An arginine on a strand of the target, large ribosomal subunit protein uL14m from Protostomia, stood out at this binding site. It lay beside a patch of small and aliphatic side chains, with several lysines and another arginine around the rim. The starting design, a 94-residue helical minibinder, met this surface with its second and fourth helices. All structures and changes in binding described here came from prediction, not measurement.

Target sequence: MKLTRLRVVDNSTLGKQAMLDGKPPRCIQVYSKTGVGTIGDKVLVAIKGVKKKAVIVGVKGKKPTPMVPRFDSNNIVLIDDNGNPLGSRVLVPIPSVLRGRGEYNKLMSLCSRFV

Starting design: SPYEEERERAVRVLLRLLSAAEQGSEEAEEALVENREEFVELVYDVLEAGLIKVVKEIRRKARKVRKKTKNKKLKDLLDFMLEIIEQYEESESN

Backbone model:
Amino acid sequence: MKLTRLRVVDNSTLGKQAMLDGKPPRCIQVYSKTGVGTIGDKVLVAIKGVKKKAVIVGVKGKKPTPMVPRFDSNNIVLIDDNGNPLGSRVLVPIPSVLRGRGEYNKLMSLCSRFV
Amino acid sequence: SPYEEERERAVRVLLRLLSAAEQGSEEAEEALVENREEFVELVYDVLEAGLIKVVKEIRRKARKVRKKTKNKKLKDLLDFMLEIIEQYEESESN
Repeated sequence: MKLTRLRVVDNSTLGKQAMLDGKPPRCIQVYSKTGVGTIGDKVLVAIKGVKKKAVIVGVKGKKPTPMVPRFDSNNIVLIDDNGNPLGSRVLVPIPSVLRGRGEYNKLMSLCSRFV
Repeated sequence: SPYEEERERAVRVLLRLLSAAEQGSEEAEEALVENREEFVELVYDVLEAGLIKVVKEIRRKARKVRKKTKNKKLKDLLDFMLEIIEQYEESESN
């Protein structure tokens, strides 16, 4: 995941500008129990020359796996230091497994579609 | 390729500005800070290209300037660049 461009899938001003400039965020560090970035893990990213936190809401699939959605890109939602989304809407379908994690209730309230 | 030539020129500019800032040039310090976004991206580009000698030189000069400078914004930039290099090297080798 390091050095990989990540796709911002929220409507935050910072995220939209980075995507429009053709300079999507890059992963600095993954905050995970296993050290491997998966759906629901927090990451630190470099975006527009600054550090921001984000949540992984899609991971590019290598192989089709039954009952597991496959994504074409590594998708993130930008959050502040308190865990609140920077934007007001998530623009793509979100893995339904995240709905069972209470820590992301605010993020889930911004989502309209689930897979 | 045109992208490699552009990167090489950008690296030369970065290293010249770092050397001038080490010698106390306030103008070099301002130029580094004003172009924060571009130099942060350049560090990633150099790491991605596997230019080990360039990474070593950037790290060496950044540390020297960071130790001497009184410019807080420049310290923050240099710390960010060094953190990016450190995190990349930890994930690759250890």

That central arginine, the target's Arg26, formed salt bridges with the binder's Glu41, Asp45 and Glu48, while the binder's Tyr44 packed against it. Each variant was made from the running best and compared with it.

## Variant 1: position 37

The edit p.Glu37Asp was predicted to weaken binding. The binder's Glu37 had packed against the target's Lys48 and formed a salt bridge with it, while lying close to the like charge of the target's Asp21. With aspartate, the complex could not be modelled reliably. The shorter side chain may have held its negative charge in a less suitable place between those residues. The starting design remained the running best.

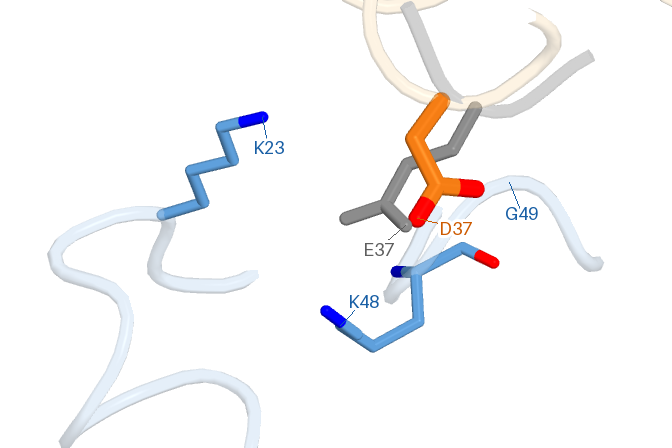
The edit p.Glu37Asp near target Lys23, Lys48 and Gly49, with the old side chain in gray, the new one in orange and the target's residues in blue. Throughout, dashed lines are the polar contacts of just the one model drawn; the text follows the consensus of the predictions, so the two can differ.

## Variant 2: position 91

With p.Ser91Asp, predicted binding was essentially unchanged. The binder's Ser91, on helix 4, had rested against the target's Lys2, and aspartate did the same. An acid beside a lysine might have formed a salt bridge, but none appeared. The edit was not kept.

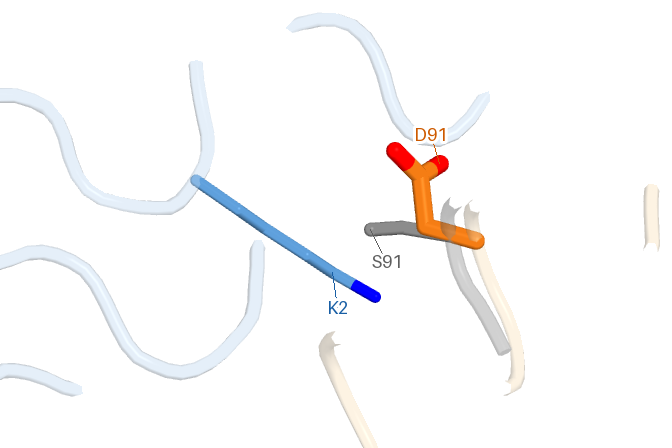
The edit p.Ser91Asp beside target Lys2.

## Variant 3: position 80

The edit p.Phe80Leu gave a predicted gain. On helix 4, the binder's Phe80 had spread across the target's Ile28, Ala46, Gly49, Val50 and Lys51, whereas leucine packed only on Val50. Elsewhere, the binder's Ile84 came to pack on target Ile28 and its Tyr44 gained a hydrogen bond to the backbone of target Cys27, although its Gln87 lost a hydrogen bond to target Lys2.

The smaller side chain probably let the neighbouring residues settle better against the target's strands. This variant became the running best.

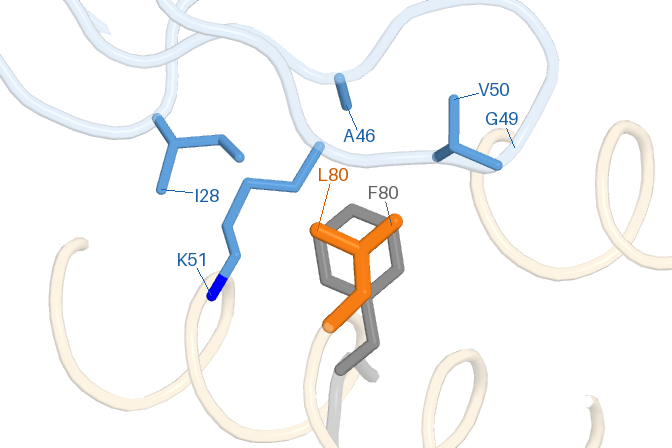
The edit p.Phe80Leu with target Ile28, Ala46, Gly49, Val50 and Lys51.

## Variant 4: positions 37, 83 and 87

The combination p.Glu37Thr + p.Glu83Asp + p.Gln87Ile brought a large predicted loss. In the running best, the binder's Glu37 and Glu83 had formed salt bridges with the target's Lys48 and Lys51 respectively. Its Gln87 had packed on target Ile28 and Gln29, with a backbone hydrogen bond to target Lys2.

No dependable placement emerged for the variant. Removing one acid, shortening another and introducing a branched nonpolar side chain may have disturbed both helices at once, but no single edit could be blamed. All were discarded.

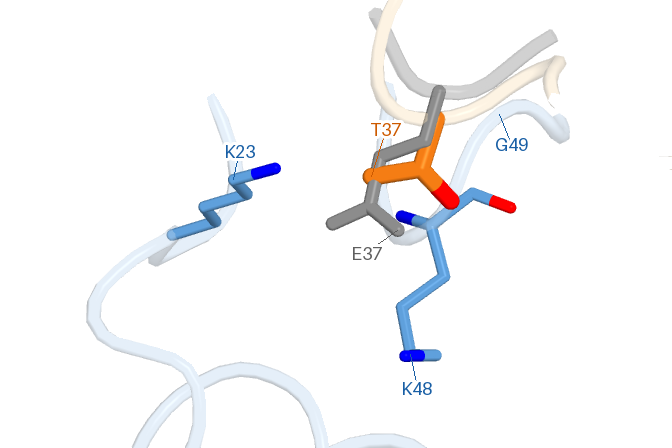
The edit p.Glu37Thr near target Lys23, Lys48 and Gly49.

## Variant 5: position 80

The variant carrying p.Leu80Trp was expected to be a much weaker binder. The binder's Leu80 had packed on the target's Val50, and with tryptophan the model no longer placed the binder with confidence. Leucine had now outperformed both phenylalanine and the still larger tryptophan, which suggested that this spot had little room for bulky rings. Leu80 stayed.

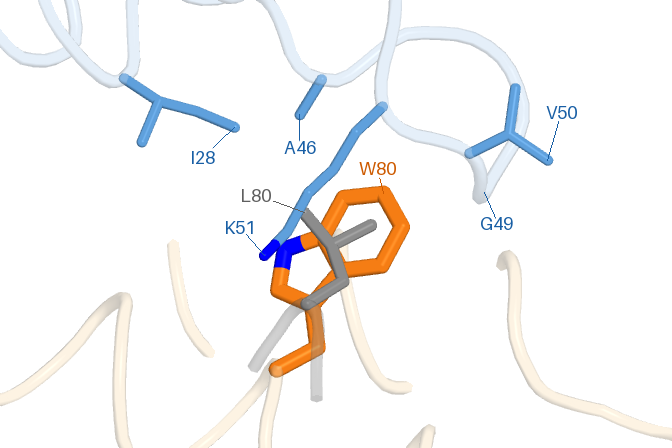
The edit p.Leu80Trp with target Ile28, Ala46, Gly49, Val50 and Lys51.

## Variant 6: position 41

A predicted loss followed p.Glu41Arg. The binder's Glu41, on helix 2, had formed salt bridges with the target's Arg5 and Arg26. The variant bound in a different modelled pose, where Arg41 made hydrogen bonds involving the backbone with target Arg7 and Val8, packed on target Leu91, and sat near the like charge of Arg7.

Reversing the charge opposite the target's arginines probably made the original placement unfavorable. The edit was dropped.

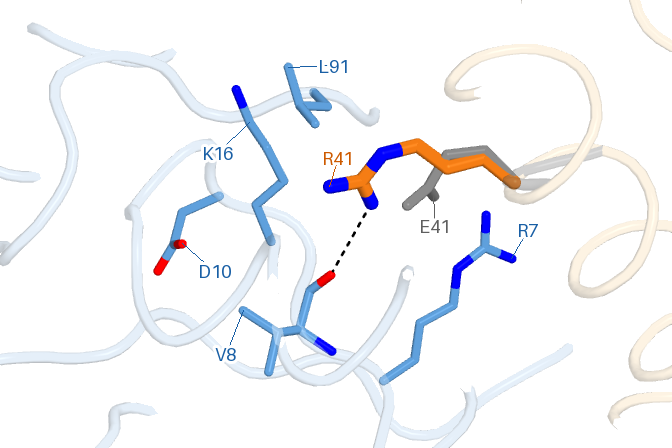
The edit p.Glu41Arg, with the old binder laid onto the new pose, near target Arg7, Val8, Asp10, Lys16 and Leu91.

## Variant 7: position 44

The edit p.Tyr44Phe was predicted to strengthen binding. The binder's Tyr44 had packed on the target's Leu3, Arg26 and Ala46 and hydrogen-bonded to the backbone of target Cys27. Phenylalanine kept the packing and gave up that bond. Meanwhile, the binder's Leu80 gained contact with target Lys51, and its Gln87 recovered a hydrogen bond to target Lys2.

The ring appeared to matter more than the hydroxyl, whose hydrogen bond may not have repaid the cost of taking a polar group out of water. The variant became the running best, now carrying Phe44 and Leu80.

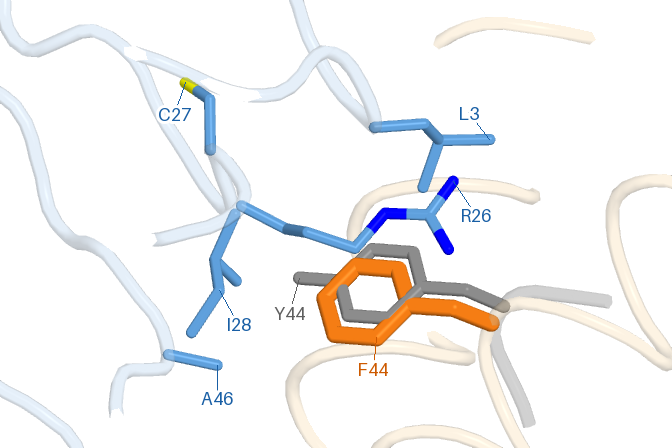
The edit p.Tyr44Phe with target Leu3, Arg26, Cys27, Ile28 and Ala46.

## Variant 8: positions 36, 41 and 44

Together, p.Arg36Asn + p.Glu41Gln + p.Phe44Leu were predicted to weaken binding greatly. The binder's Arg36 had packed on the target's Gly49, which asparagine only grazed. Gln41 lacked the salt bridge that Glu41 had made with target Arg5 and hardly reached target Arg26. Leu44 still packed on Arg26 but lost the ring's contacts with target Leu3 and Ala46.

The binder's Asp45 and Glu48 picked up salt bridges with Arg5, evidently without making up the difference. Thinner packing and the missing charge were both plausible causes, and the variant could not separate them. It was set aside.

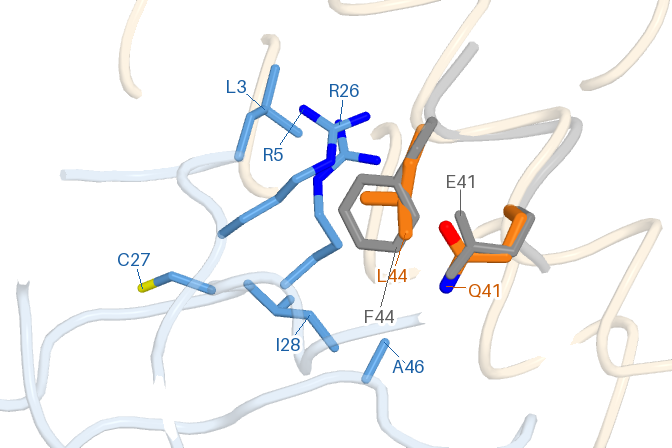
The edits p.Phe44Leu + p.Glu41Gln with target Leu3, Arg5, Arg26, Cys27, Ile28 and Ala46.

## Variant 9: positions 36, 40 and 44

For p.Arg36Tyr + p.Val40Ser + p.Phe44Gln, the predicted loss was large. The binder's Arg36 and Val40 had both rested on the target's Gly49, and its Phe44 had covered target Leu3, Arg26 and Ala46. The modelled arrangement of the variant was too uncertain to read contacts from.

Serine and glutamine made a nonpolar stretch of helix 2 polar, which probably suited this patch poorly, though the tyrosine could also have contributed. None of the edits was carried forward.

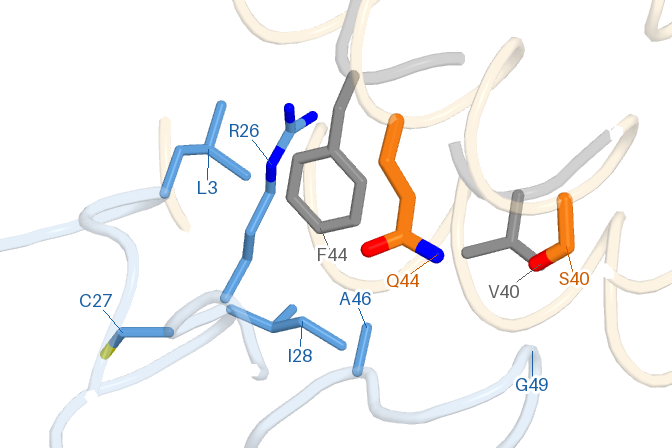
The edits p.Phe44Gln + p.Val40Ser with target Leu3, Arg26, Cys27, Ile28, Ala46 and Gly49.

## Variant 10: position 36

The edit p.Arg36Lys made no appreciable difference to predicted binding. Like arginine, the binder's Lys36 packed on the target's Gly49, and it also reached target Val50. One long, positive side chain seemed to serve as well as the other against this turn in the target. The running best kept Arg36.

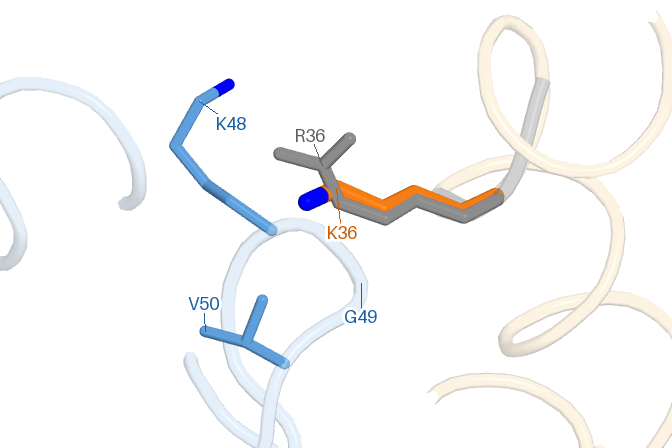
The edit p.Arg36Lys near target Lys48, Gly49 and Val50.

## Variant 11: position 23

Predicted binding held level with p.Gln23Gly. The binder's position 23, on helix 1, had no lasting contact with the target before or after. Glycine can destabilize a helix, but any such cost did not show in the outcome. The edit was not retained.

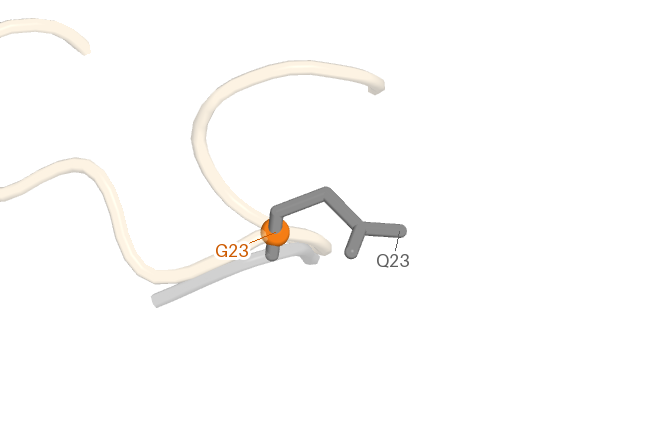
The edit p.Gln23Gly, with no target residue close enough to be drawn.

## Variant 12: position 37

With p.Glu37Ser, the design was expected to bind about as well as the running best. The binder's Ser37 still packed on the target's Lys48, but lost both the salt bridge to it and the like-charge encounter with target Asp21. The binder's Asp45 also lost its salt bridge with target Arg26.

The attraction and repulsion at position 37 may have roughly cancelled. Since serine was tolerated, the earlier predicted loss with aspartate was hard to attribute simply to a missing salt bridge. Glu37 was kept.

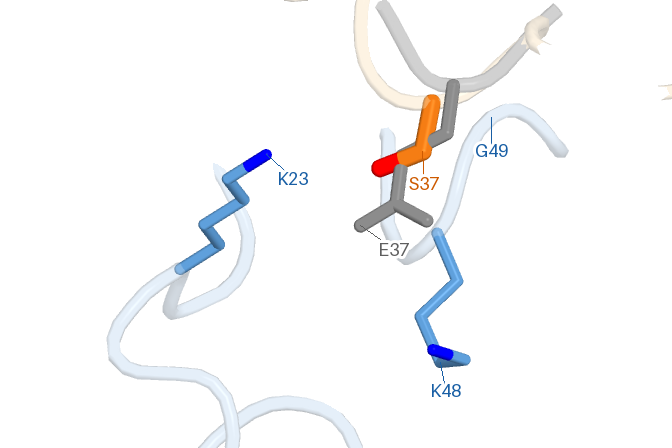
The edit p.Glu37Ser near target Lys23, Lys48 and Gly49.

## Variant 13: position 36

Neither a predicted gain nor a predicted loss came from p.Arg36Leu. The binder's Leu36 packed on the target's Gly49 as arginine had. The contact therefore seemed to depend on the side chain's hydrocarbon portion, with no need for a positive charge. The running best was unchanged.

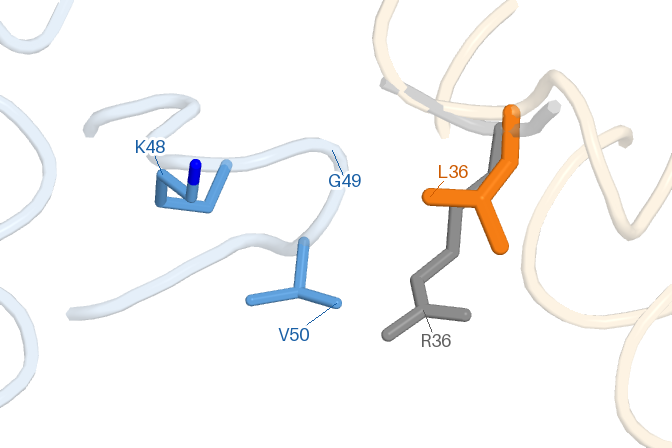
The edit p.Arg36Leu near target Lys48, Gly49 and Val50.

## Variant 14: positions 36, 41 and 87

The variant with p.Arg36Lys + p.Glu41Asp + p.Gln87Arg was expected to be a stronger binder. The binder's Lys36 kept the packing on the target's Gly49, and its Asp41 kept the salt bridge with target Arg5. Arg87 packed on target Ile28 and Gln29, as glutamine had, but exchanged the hydrogen bonds with target Lys2 for one with Gln29. Elsewhere, the binder's Ser91 gained a hydrogen bond to Lys2, its Leu47 packed on target Leu3, and its Val40 lost contact with Gly49.

Because p.Arg36Lys alone had been neutral, the predicted gain more likely involved position 41, position 87 or the combination. Arginine's long chain and hydrogen-bond donors may have suited the adjoining Ile28 and Gln29, but no variant isolated that effect. All three edits entered the running best.

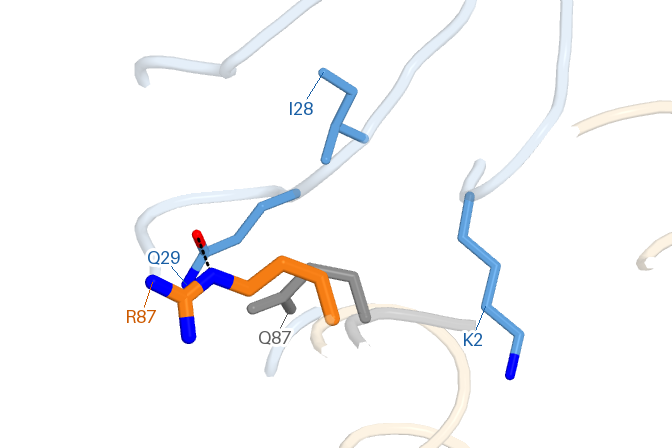
The edit p.Gln87Arg with target Lys2, Ile28 and Gln29.

## Variant 15: position 16

The edit p.Arg16Leu left predicted binding much as it was. Neither side chain at this position on the binder's helix 1 made a persistent contact with the target, so removing the charge probably mattered little to the interface. The edit was not adopted.

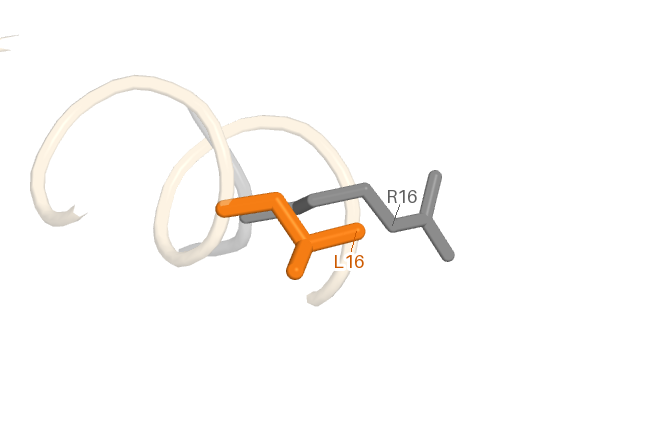
The edit p.Arg16Leu, with no target residue near enough to be drawn.

## Variant 16: position 67

No clear change in binding was predicted for p.Lys67Arg. This swap preserved the charge on the binder's helix 3, and neither residue engaged the target steadily. The binder's Val40 regained its packing on target Gly49, a shift that the contacts at position 67 did not explain. Lys67 stayed.

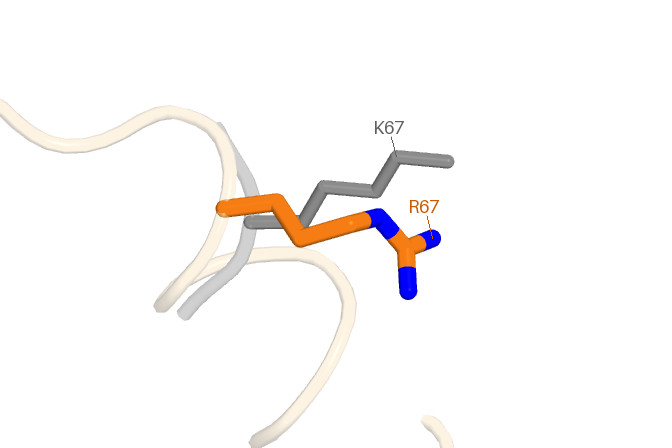
The edit p.Lys67Arg, with no target residue close enough to be drawn.

## The overall best design

The best design was variant 14, carrying p.Arg36Lys + p.Glu41Asp + p.Tyr44Phe + p.Phe80Leu + p.Gln87Arg. It was expected to be a much stronger binder than the starting design, and its interface was modelled with confidence.

Final design: SPYEEERERAVRVLLRLLSAAEQGSEEAEEALVENKEEFVDLVFDVLEAGLIKVVKEIRRKARKVRKKTKNKKLKDLLDLMLEIIERYEESESN

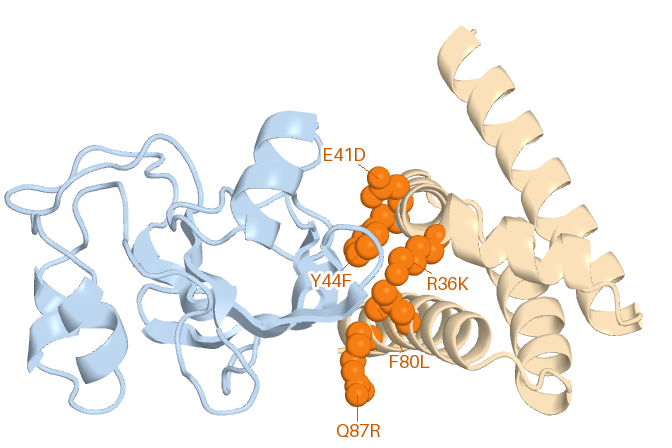
The whole final complex, with the target in pale blue, the binder in pale orange and the side chains that differ from the start as orange spheres.

## What this target wants from a binder

The predictions favored a nonpolar center with acids placed against the target's basic rim. On the binder's helix 2, phenylalanine was preferred at position 44, over target Leu3, Arg26, Cys27 and Ala46, with Leu47 also meeting Leu3. An acid at binder position 41 paired with target Arg5, while the binder's Asp45 and Glu48 paired with target Arg26.

On helix 4, the predictions favored leucine at position 80, against target Val50 and Lys51. The binder's Ile84 and Tyr88 covered target Ile28 and Leu3, and its Glu83 and Glu92 formed salt bridges with target Lys51 and Lys2. Its Arg87 met target Ile28 and Gln29, though that edit was supported only in combination. Binder positions 45, 47, 48, 84, 88 and 92 were never varied, so their roles rested on modelled contacts alone.

There was latitude at binder position 36 for arginine, lysine or leucine, at 37 for glutamate or serine, and at 91 for serine or aspartate. Edits away from the interface made little predicted difference. The predictions argued against bulky rings at binder position 80, arginine at 41, aspartate at 37, and combinations that removed the aromatic ring at 44.